Client: The target is a YaeQ family protein: MALSATVYNFAVQLADVDRGVYADVELRVARHPSESAEFMVTRLLAYLLEYEDGIAFSDGGVSSTDEPAVLVRDLTGRLTAWIEIGAPAAERVHRGSKLADRVAVYTHREPDRVLAQLSGKPIHRAEAIPLYGFEPGFVDAAVAQLERRNTAGLSVTERRVYLDLNGVSLSTPIQEHRLG

The starting minibinder is: MTEEEIKEQKRLKKKYKKLLEKEGFVGLSGVNLFPKGDKIIVIFKWEGQFWLATFKDDKLLRFRDLNKR

The predicted pose of the binder on its target:
């Protein structure tokens, strides 16, 4: 039982040139004992790559919770984005697509395997749902540089991520696939 | 990344910070850089704004305020 999540602090300078999003982002990310570092880094990346007003990590990630790992709400409280991490069940993606304006999946796993697990299953508006991945080894390399308190710069241009994490420079293209 | 590569990246950040200070960006912070072809792209903060500068052979070619269109 995860009574004490480990809290990671991130001071991030975000410069997403592709979207015109520039911000200093201060985050406290609670990593559950059952959560892999790869999953945590992936949801952090998704948060930053989807950054906009109203973005948040959900409170819980337990299987009985009807919330994604990352979400966006507008000023009225309406759910505008449902962002899944890893290899979500088709049922979760389907539910998110019915509840939110848009859905995206970010995975630290092999995208082709995640696509195969979702293939042929009923998912509302599947053809409109992107699945994003990163170059093999990118997430693992970022995990290797993690500390409890982190300083990071994340820049995005021409669909490529440039991550400076604790003085170590990493980069990856954003690999995009579609469900359905 | 090797320890030598980390030292080199730190050295490069200091170098481009100094080059930008000489161009008038006194007190800039948050320097991050990455290659693009034969150029170096530098993203940084100055006067509350995000900036992008492009260098080639240690010469500033152009710059723009990313918060403006």
């Amino acid at each position: 039982m995860a009574l004490s999540a480990t809290v990671y602090n991130f001071a991030v300078q975000l410069a997403d040139v592709d979207r015109g999003v520039y911000a200093d982002v201060e985050l406290r990310v609670a990593r559950h004992p059952s959560e892999s570092a790869e999953f945590m880094v992936t949801r952090l990346l998704a948060y930053l790559l989807e950054y906009e007003d109203g973005i948040a990590f959900s409170d819980g990630g337990v299987s009985s919770t009807d919330e994604p790992a990352v979400l966006v709400r507008d000023l009225t409280g309406r759910l505008t984005a449902w962002i899944e991490i890893g290899a979500p069940a088709a049922e979760r993606v389907h539910r998110g697509s019915k509840l939110a304006d848009r859905v995206a999946v970010y995975t630290h796993r092999e995208p082709d395997r995640v696509l195969a697990q979702l293939s042929g299953k009923p998912i509302h508006r599947a053809e409109a749902i992107p699945l994003y991945g990163f170059e093999p080894g990118f997430v693992d390399a970022a995990v290797a540089q993690l500390e409890r308190r982190n300083t990071a710069g994340l820049s995005v241009t021409e669909r490529r991520v440039y991550l400076d994490l604790n003085g170590v420079s990493l980069s990856t293209p954003i690999q995009e696939h579609r469900l359905g | 990344m090797t320890e030598e590569e980390i030292k080199e990246q730190k050295r490069l950040k200091k170098k481009y910070k100094k080059l930008l200070e000489k161009e008038g960006f006194v007190g800039l912070s948050g320097v991050n850089l990455f290659p693009k072809g034969d150029k170096i792209i530098v993203i940084f903060k100055w006067e509350g704004q995000f900036w992008l500068a492009t260098f080639k052979d240690d010469k500033l070619l152009r710059f723009r305020d990313l918060n403006k269109r």

Consultant: Every structure here is predicted, and every verdict on binding is computed from those structures rather than measured.

Client: In a binder loop, Leu66 rests against target Tyr22, which Asn67 only grazes. What happens to predicted binding with Leu66Phe and Asn67His?

Consultant: It gets much weaker, so the parent sequence stays. No reliable bound arrangement emerges, and this design alone cannot separate the two replacements.

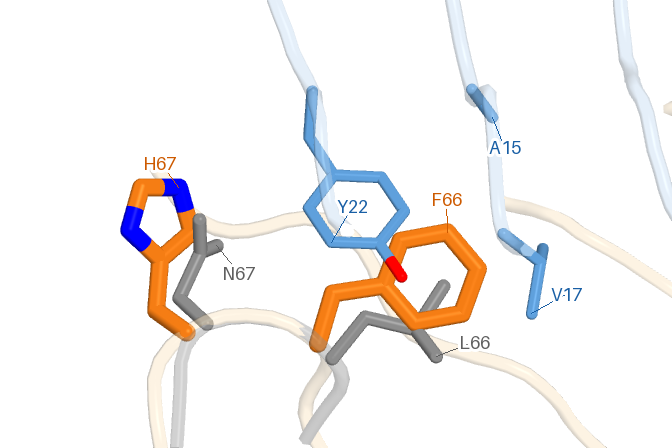
Leu66Phe and Asn67His on the earlier design's pose, with old side chains gray, new ones orange, and target Ala15, Val17 and Tyr22 blue. Only one of the repeated predictions is pictured each time, with dashes for its possible hydrogen bonds; the description keeps to bonds found in a majority of the models.

Client: Would you expect Leu66Tyr alone, at that same contact with target Tyr22, to loosen the binder's hold?

Consultant: Yes, the predicted hold loosens greatly, and the binder's placement is uncertain. A bulky ring may not fit where leucine does.

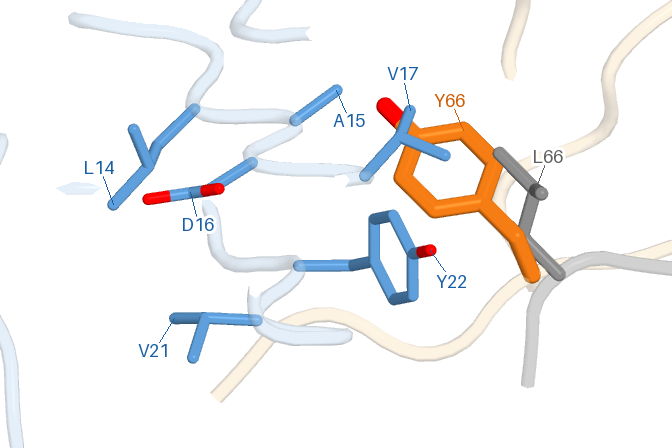
Leu66Tyr on the earlier design's pose, near target Ala15, Val17 and Tyr22.

Client: Binder Lys13, in the helix, forms a salt bridge with target Asp164. Binder Lys45, on strand two, forms another with target Asp24 and touches Gln13 there. Which binds more tightly, the parent sequence or Lys13Ala with Lys45Ala?

Consultant: The parent sequence, by a wide predicted margin. The variant has no dependable pose, probably because alanine cannot pair with the aspartates, though either loss could dominate.

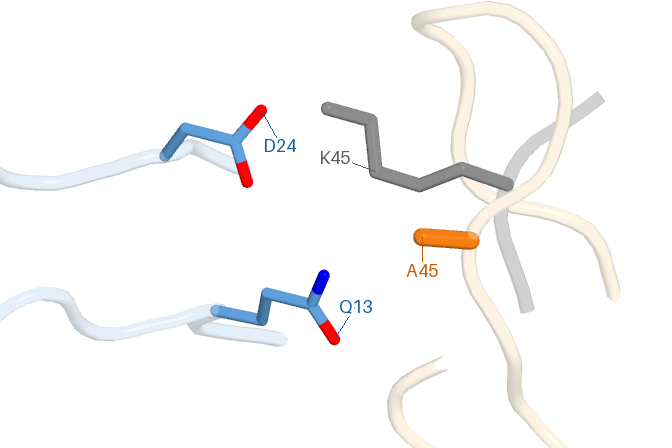
Lys45Ala beside target Gln13 and Asp24.

Client: Is Leu66Phe by itself, changing the leucine against target Tyr22, an upgrade?

Consultant: No, it is a large predicted downgrade, again without a trustworthy pose. Phenylalanine does the damage even with binder Asn67 intact, suggesting that this spot accommodates aromatic rings poorly.

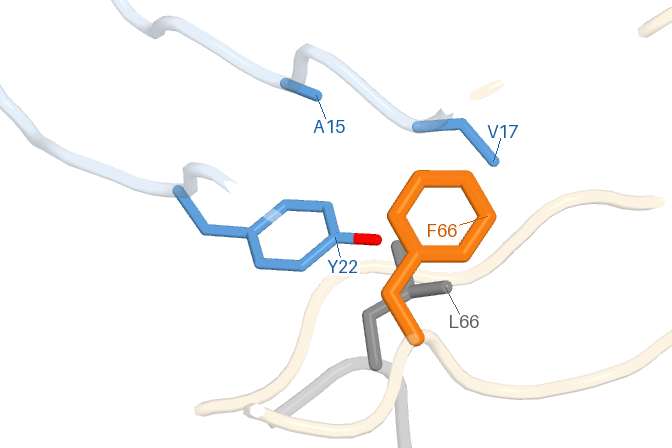
Leu66Phe beside target Ala15, Val17 and Tyr22.

Client: What happens if we go with Asn67Gln, lengthening the loop residue that grazes target Tyr22?

Consultant: Predicted binding improves, and this becomes the parent sequence. Glutamine settles against target Tyr22, plausibly because its extra methylene reaches the ring. Elsewhere, binder Gln9 gains a hydrogen bond to the backbone of target Ser169.

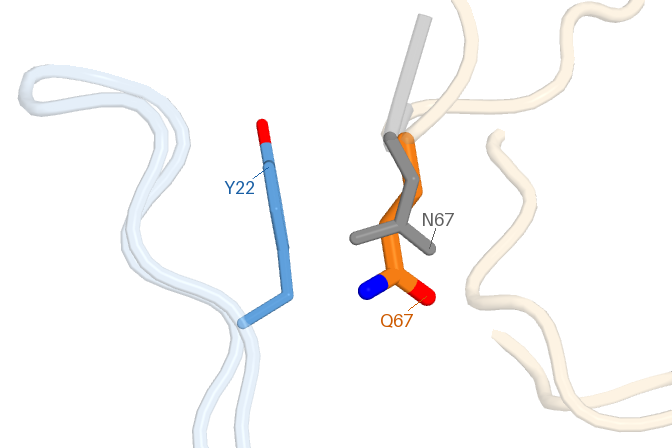
Asn67Gln beside target Tyr22.

Client: Binder Met1 lies against target Val168, while binder Leu52, on strand three, has no consistent target contact. Would Met1Pro with Leu52Met loosen the hold?

Consultant: No, the modelled hold tightens, and both carry forward. Pro1 touches target Val168 and Leu170, while Met52 still lacks a regular partner. Proline's compact ring may suit that hydrophobic patch, but this design doesn't isolate it.

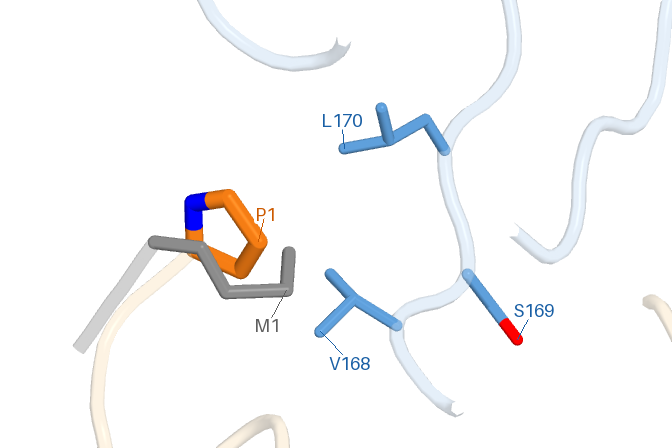
Met1Pro beside target Val168, Ser169 and Leu170.

Client: The binder's helical Gln9 touches target Ser169 and bonds to its backbone. Binder Asn32, on strand one, hydrogen-bonds to target Ser155. Compare Gln9Leu plus Asn32His with the parent sequence: which binds more tightly?

Consultant: The parent sequence is predicted to, by far. Leu9 only skims target Asp164 and Ser169, and His32 leans on target Gly153 and Asp164. Binder Phe34 picks up target Ser155, while binder Phe50 loses target Leu14. Giving up the hydrogen bonds at both positions is the likely cost.

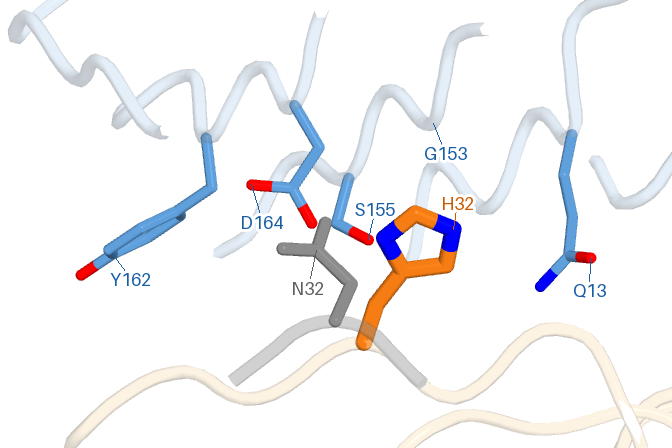
Asn32His among target Gly153, Ser155, Tyr162 and Asp164.

Client: Is Gln9Tyr, replacing that same partner of target Ser169, an upgrade?

Consultant: Yes, it is a predicted upgrade, and it is kept. Tyr9 hydrogen-bonds to target Asp164 and lies against both it and target Ser169. Tyrosine probably works by offering a broad surface along with a hydrogen-bonding group, which leucine lacks.

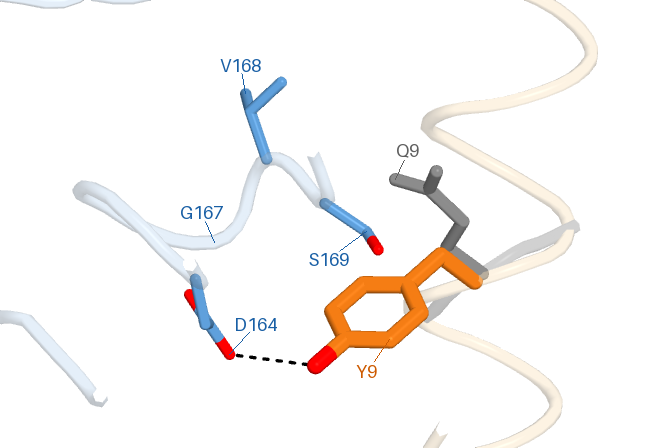
Gln9Tyr beside target Asp164, Gly167, Val168 and Ser169.

Client: Neither binder Lys22, in the helix, nor binder Phe63, on strand four, keeps in contact with the target. What happens with Lys22Glu and Phe63Ala?

Consultant: Computed binding improves, so both join the parent sequence. Neither new residue engages the target steadily, and binder Ile43 loses its contact with target Ala15. The contacts don't explain this gain.

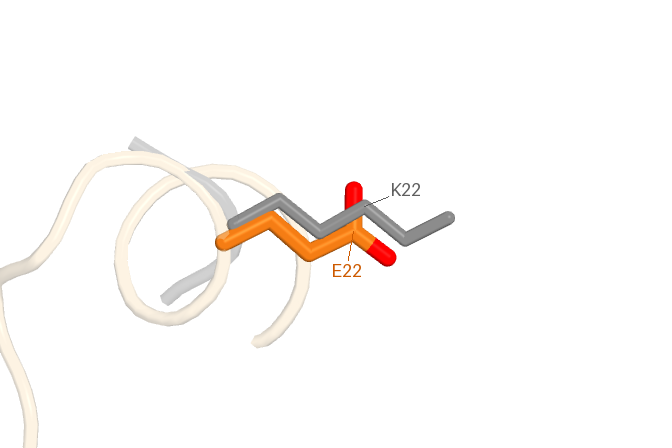
Lys22Glu, with no target residue near enough to draw.

Client: Would you expect Gln67Trp, where glutamine rests on target Tyr22, to loosen the hold?

Consultant: Yes, the predicted hold loosens sharply, so glutamine stays. No convincing complex appears, perhaps because the rigid indole is too large for this loop position.

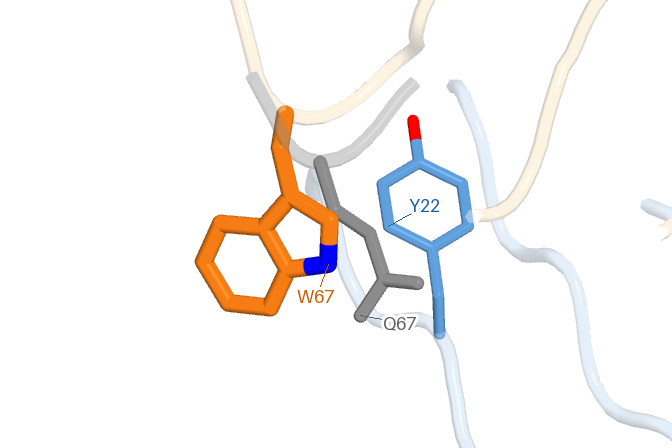
Gln67Trp beside target Tyr22.

Client: Binder Tyr9 now bonds to target Asp164 and also covers target Gly167 and Ser169. Binder Asn32 just brushes target Gly153 and Asp164. Which binds more tightly, Tyr9Ser with Asn32Thr or the parent sequence?

Consultant: The predictions strongly favor the parent sequence. Ser9 hydrogen-bonds to target Ser169, Thr32 bonds to target Asp164, and binder Lys10 reaches target Gly167. These may not make up for the lost ring, although the threonine could also be responsible.

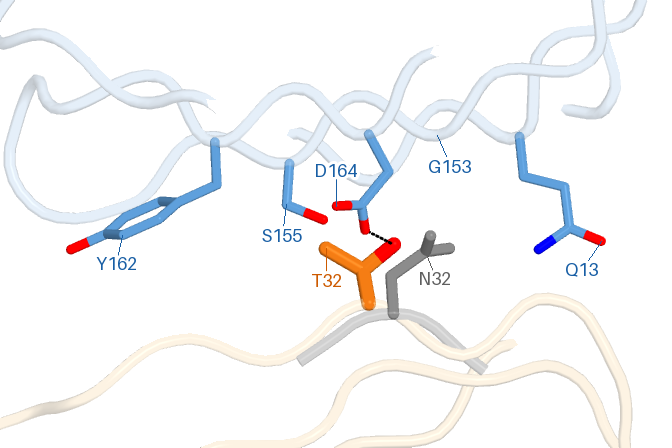
Asn32Thr among target Gly153, Ser155, Tyr162 and Asp164.

Client: Is Leu66Glu, putting a charge where leucine meets target Tyr22, an upgrade?

Consultant: No, it is a steep predicted downgrade. Glu66 still meets target Tyr22, but other contacts shift. Binder Phe34, Pro35 and Ile43 gain target Ser155, Tyr162 and Ala15, respectively, while binder Tyr9, Lys45 and Phe50 lose target Gly167, Gln13 and Leu14. Taken with the aromatic replacements, this suggests the site needs both leucine's modest size and its nonpolar character.

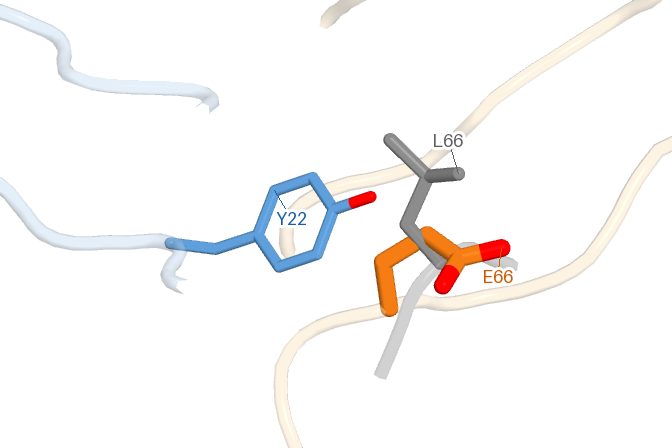
Leu66Glu beside target Tyr22.

Client: The binder's helical Tyr16 has no lasting target contact, and its Gly30, on strand one, makes a backbone hydrogen bond to target Gln13. What happens with Tyr16His and Gly30Ile?

Consultant: Binding is predicted to improve, and both are kept. His16 has no regular target partner, and Ile30 only grazes target Gln13. However, binder Ser29 now hydrogen-bonds to that glutamine, and binder Val31 touches it and target Gly153, while binder Lys45 loses its contact with it. The strand may settle more favorably, though neither replacement can take sole credit.

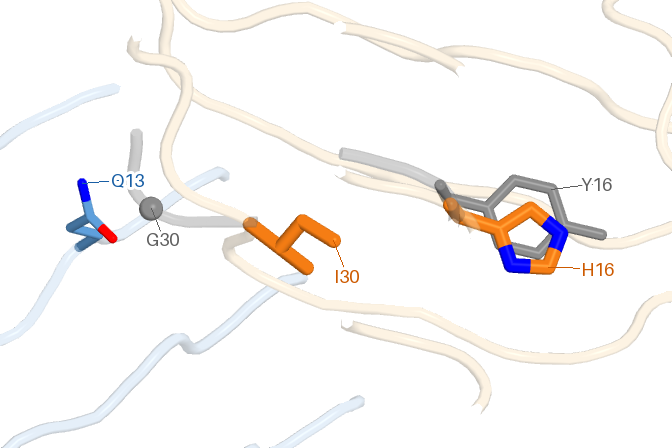
Gly30Ile and Tyr16His, shown with target Gln13.

Client: Pro1, at the binder's tip, now touches target Leu170. Would Pro1Ser loosen the hold?

Consultant: No, the predicted hold is about the same, and the parent sequence stays. Serine makes no persistent contact, so proline's contact probably contributes little.

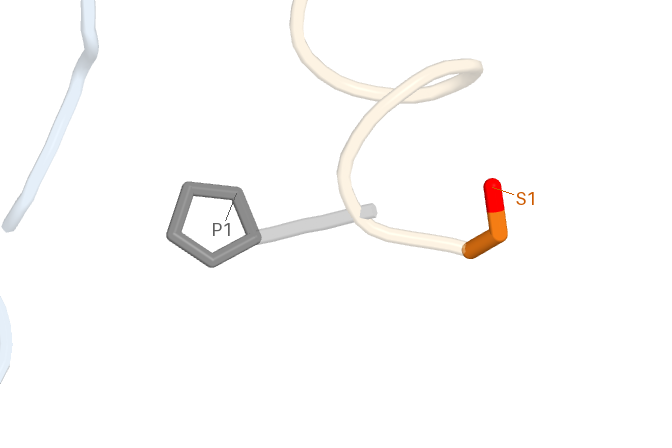
Pro1Ser, with the old binder laid onto the new pose and no target residue near enough to draw.

Client: Binder Ile6, in the helix, sits against target Val168, and binder Ile30 grazes target Gln13. Which binds more tightly, Ile6Leu with Ile30Val or the parent sequence?

Consultant: Neither; they look equivalent in the predictions, so we keep the parent sequence. Leu6 and Val30 preserve those contacts, as seems reasonable for such similar aliphatic side chains.

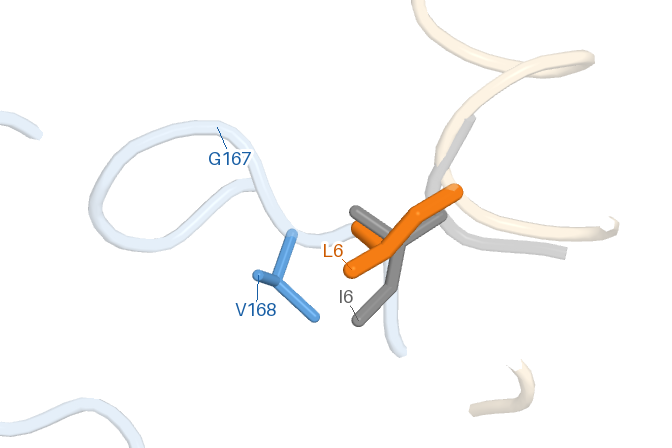
Ile6Leu beside target Gly167 and Val168.

Client: Binder Phe34, on strand one, lies against target Tyr162, and binder Lys45 pairs with target Asp24. Is Phe34Val with Lys45His an upgrade?

Consultant: No, it is a predicted downgrade. Val34 still touches target Tyr162, but His45 hardly reaches target Gln13 and Asp24, and binder Asn32 stops packing against target Ser155. Losing the salt bridge to a shorter, mostly neutral histidine is a plausible cause, though the smaller valine may contribute.

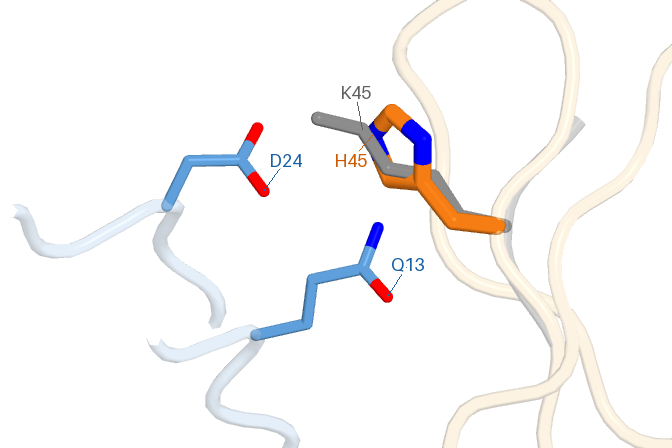
Lys45His beside target Gln13 and Asp24.

Client: What happens with Gln67Met, at the loop's contact with target Tyr22?

Consultant: Predicted binding is roughly unchanged, and glutamine stays. Methionine also lies against that ring, suggesting that length and flexibility matter more here than the amide.

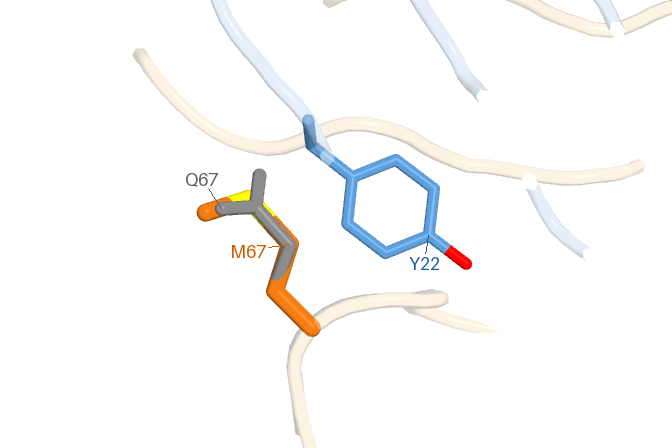
Gln67Met beside target Tyr22.

Client: Which design ranks highest overall?

Consultant: The one carrying Met1Pro, Gln9Tyr, Tyr16His, Lys22Glu, Gly30Ile, Leu52Met, Phe63Ala and Asn67Gln. It is predicted to bind far better than the start, with a confidently modelled interface: PTEEEIKEYKRLKKKHKKLLEEEGFVGLSIVNLFPKGDKIIVIFKWEGQFWMATFKDDKLLRARDLQKR

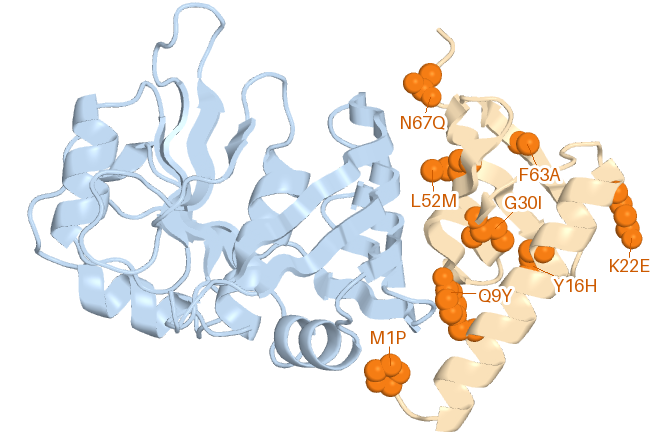
The whole final complex, with the target pale blue, the binder pale orange and side chains that differ from the start as orange spheres.

Client: What does this target want from a binder?

Consultant: Around target Tyr22, the predictions favor leucine at binder position 66, which also touches target Val17, and a long, flexible glutamine or methionine at 67. Binder Phe50 covers the adjoining target strands, though no replacement tests it.

Along the binder's helix, they favor tyrosine at 9, bonding to target Asp164, and accept isoleucine or leucine at 6 against target Val168. Position 1 takes proline or serine about equally well.

On the binder's first strand, Ser29 and Val31 meet target Gln13, Asn32 hydrogen-bonds to the target backbone at Gly153, Ser155 and Tyr162, and Phe34 rests on that tyrosine. Binder Lys13, Lys36 and Lys45 pair with target Asp164, Glu158 and Asp24, respectively. None of these is tested alone.

The predictions argue against aromatic rings or glutamate at binder position 66 and tryptophan at 67. With less certainty, because the replacements come in pairs, they also disfavor leucine or serine at 9, histidine or threonine at 32, and removing the positive charges at 13 and 45.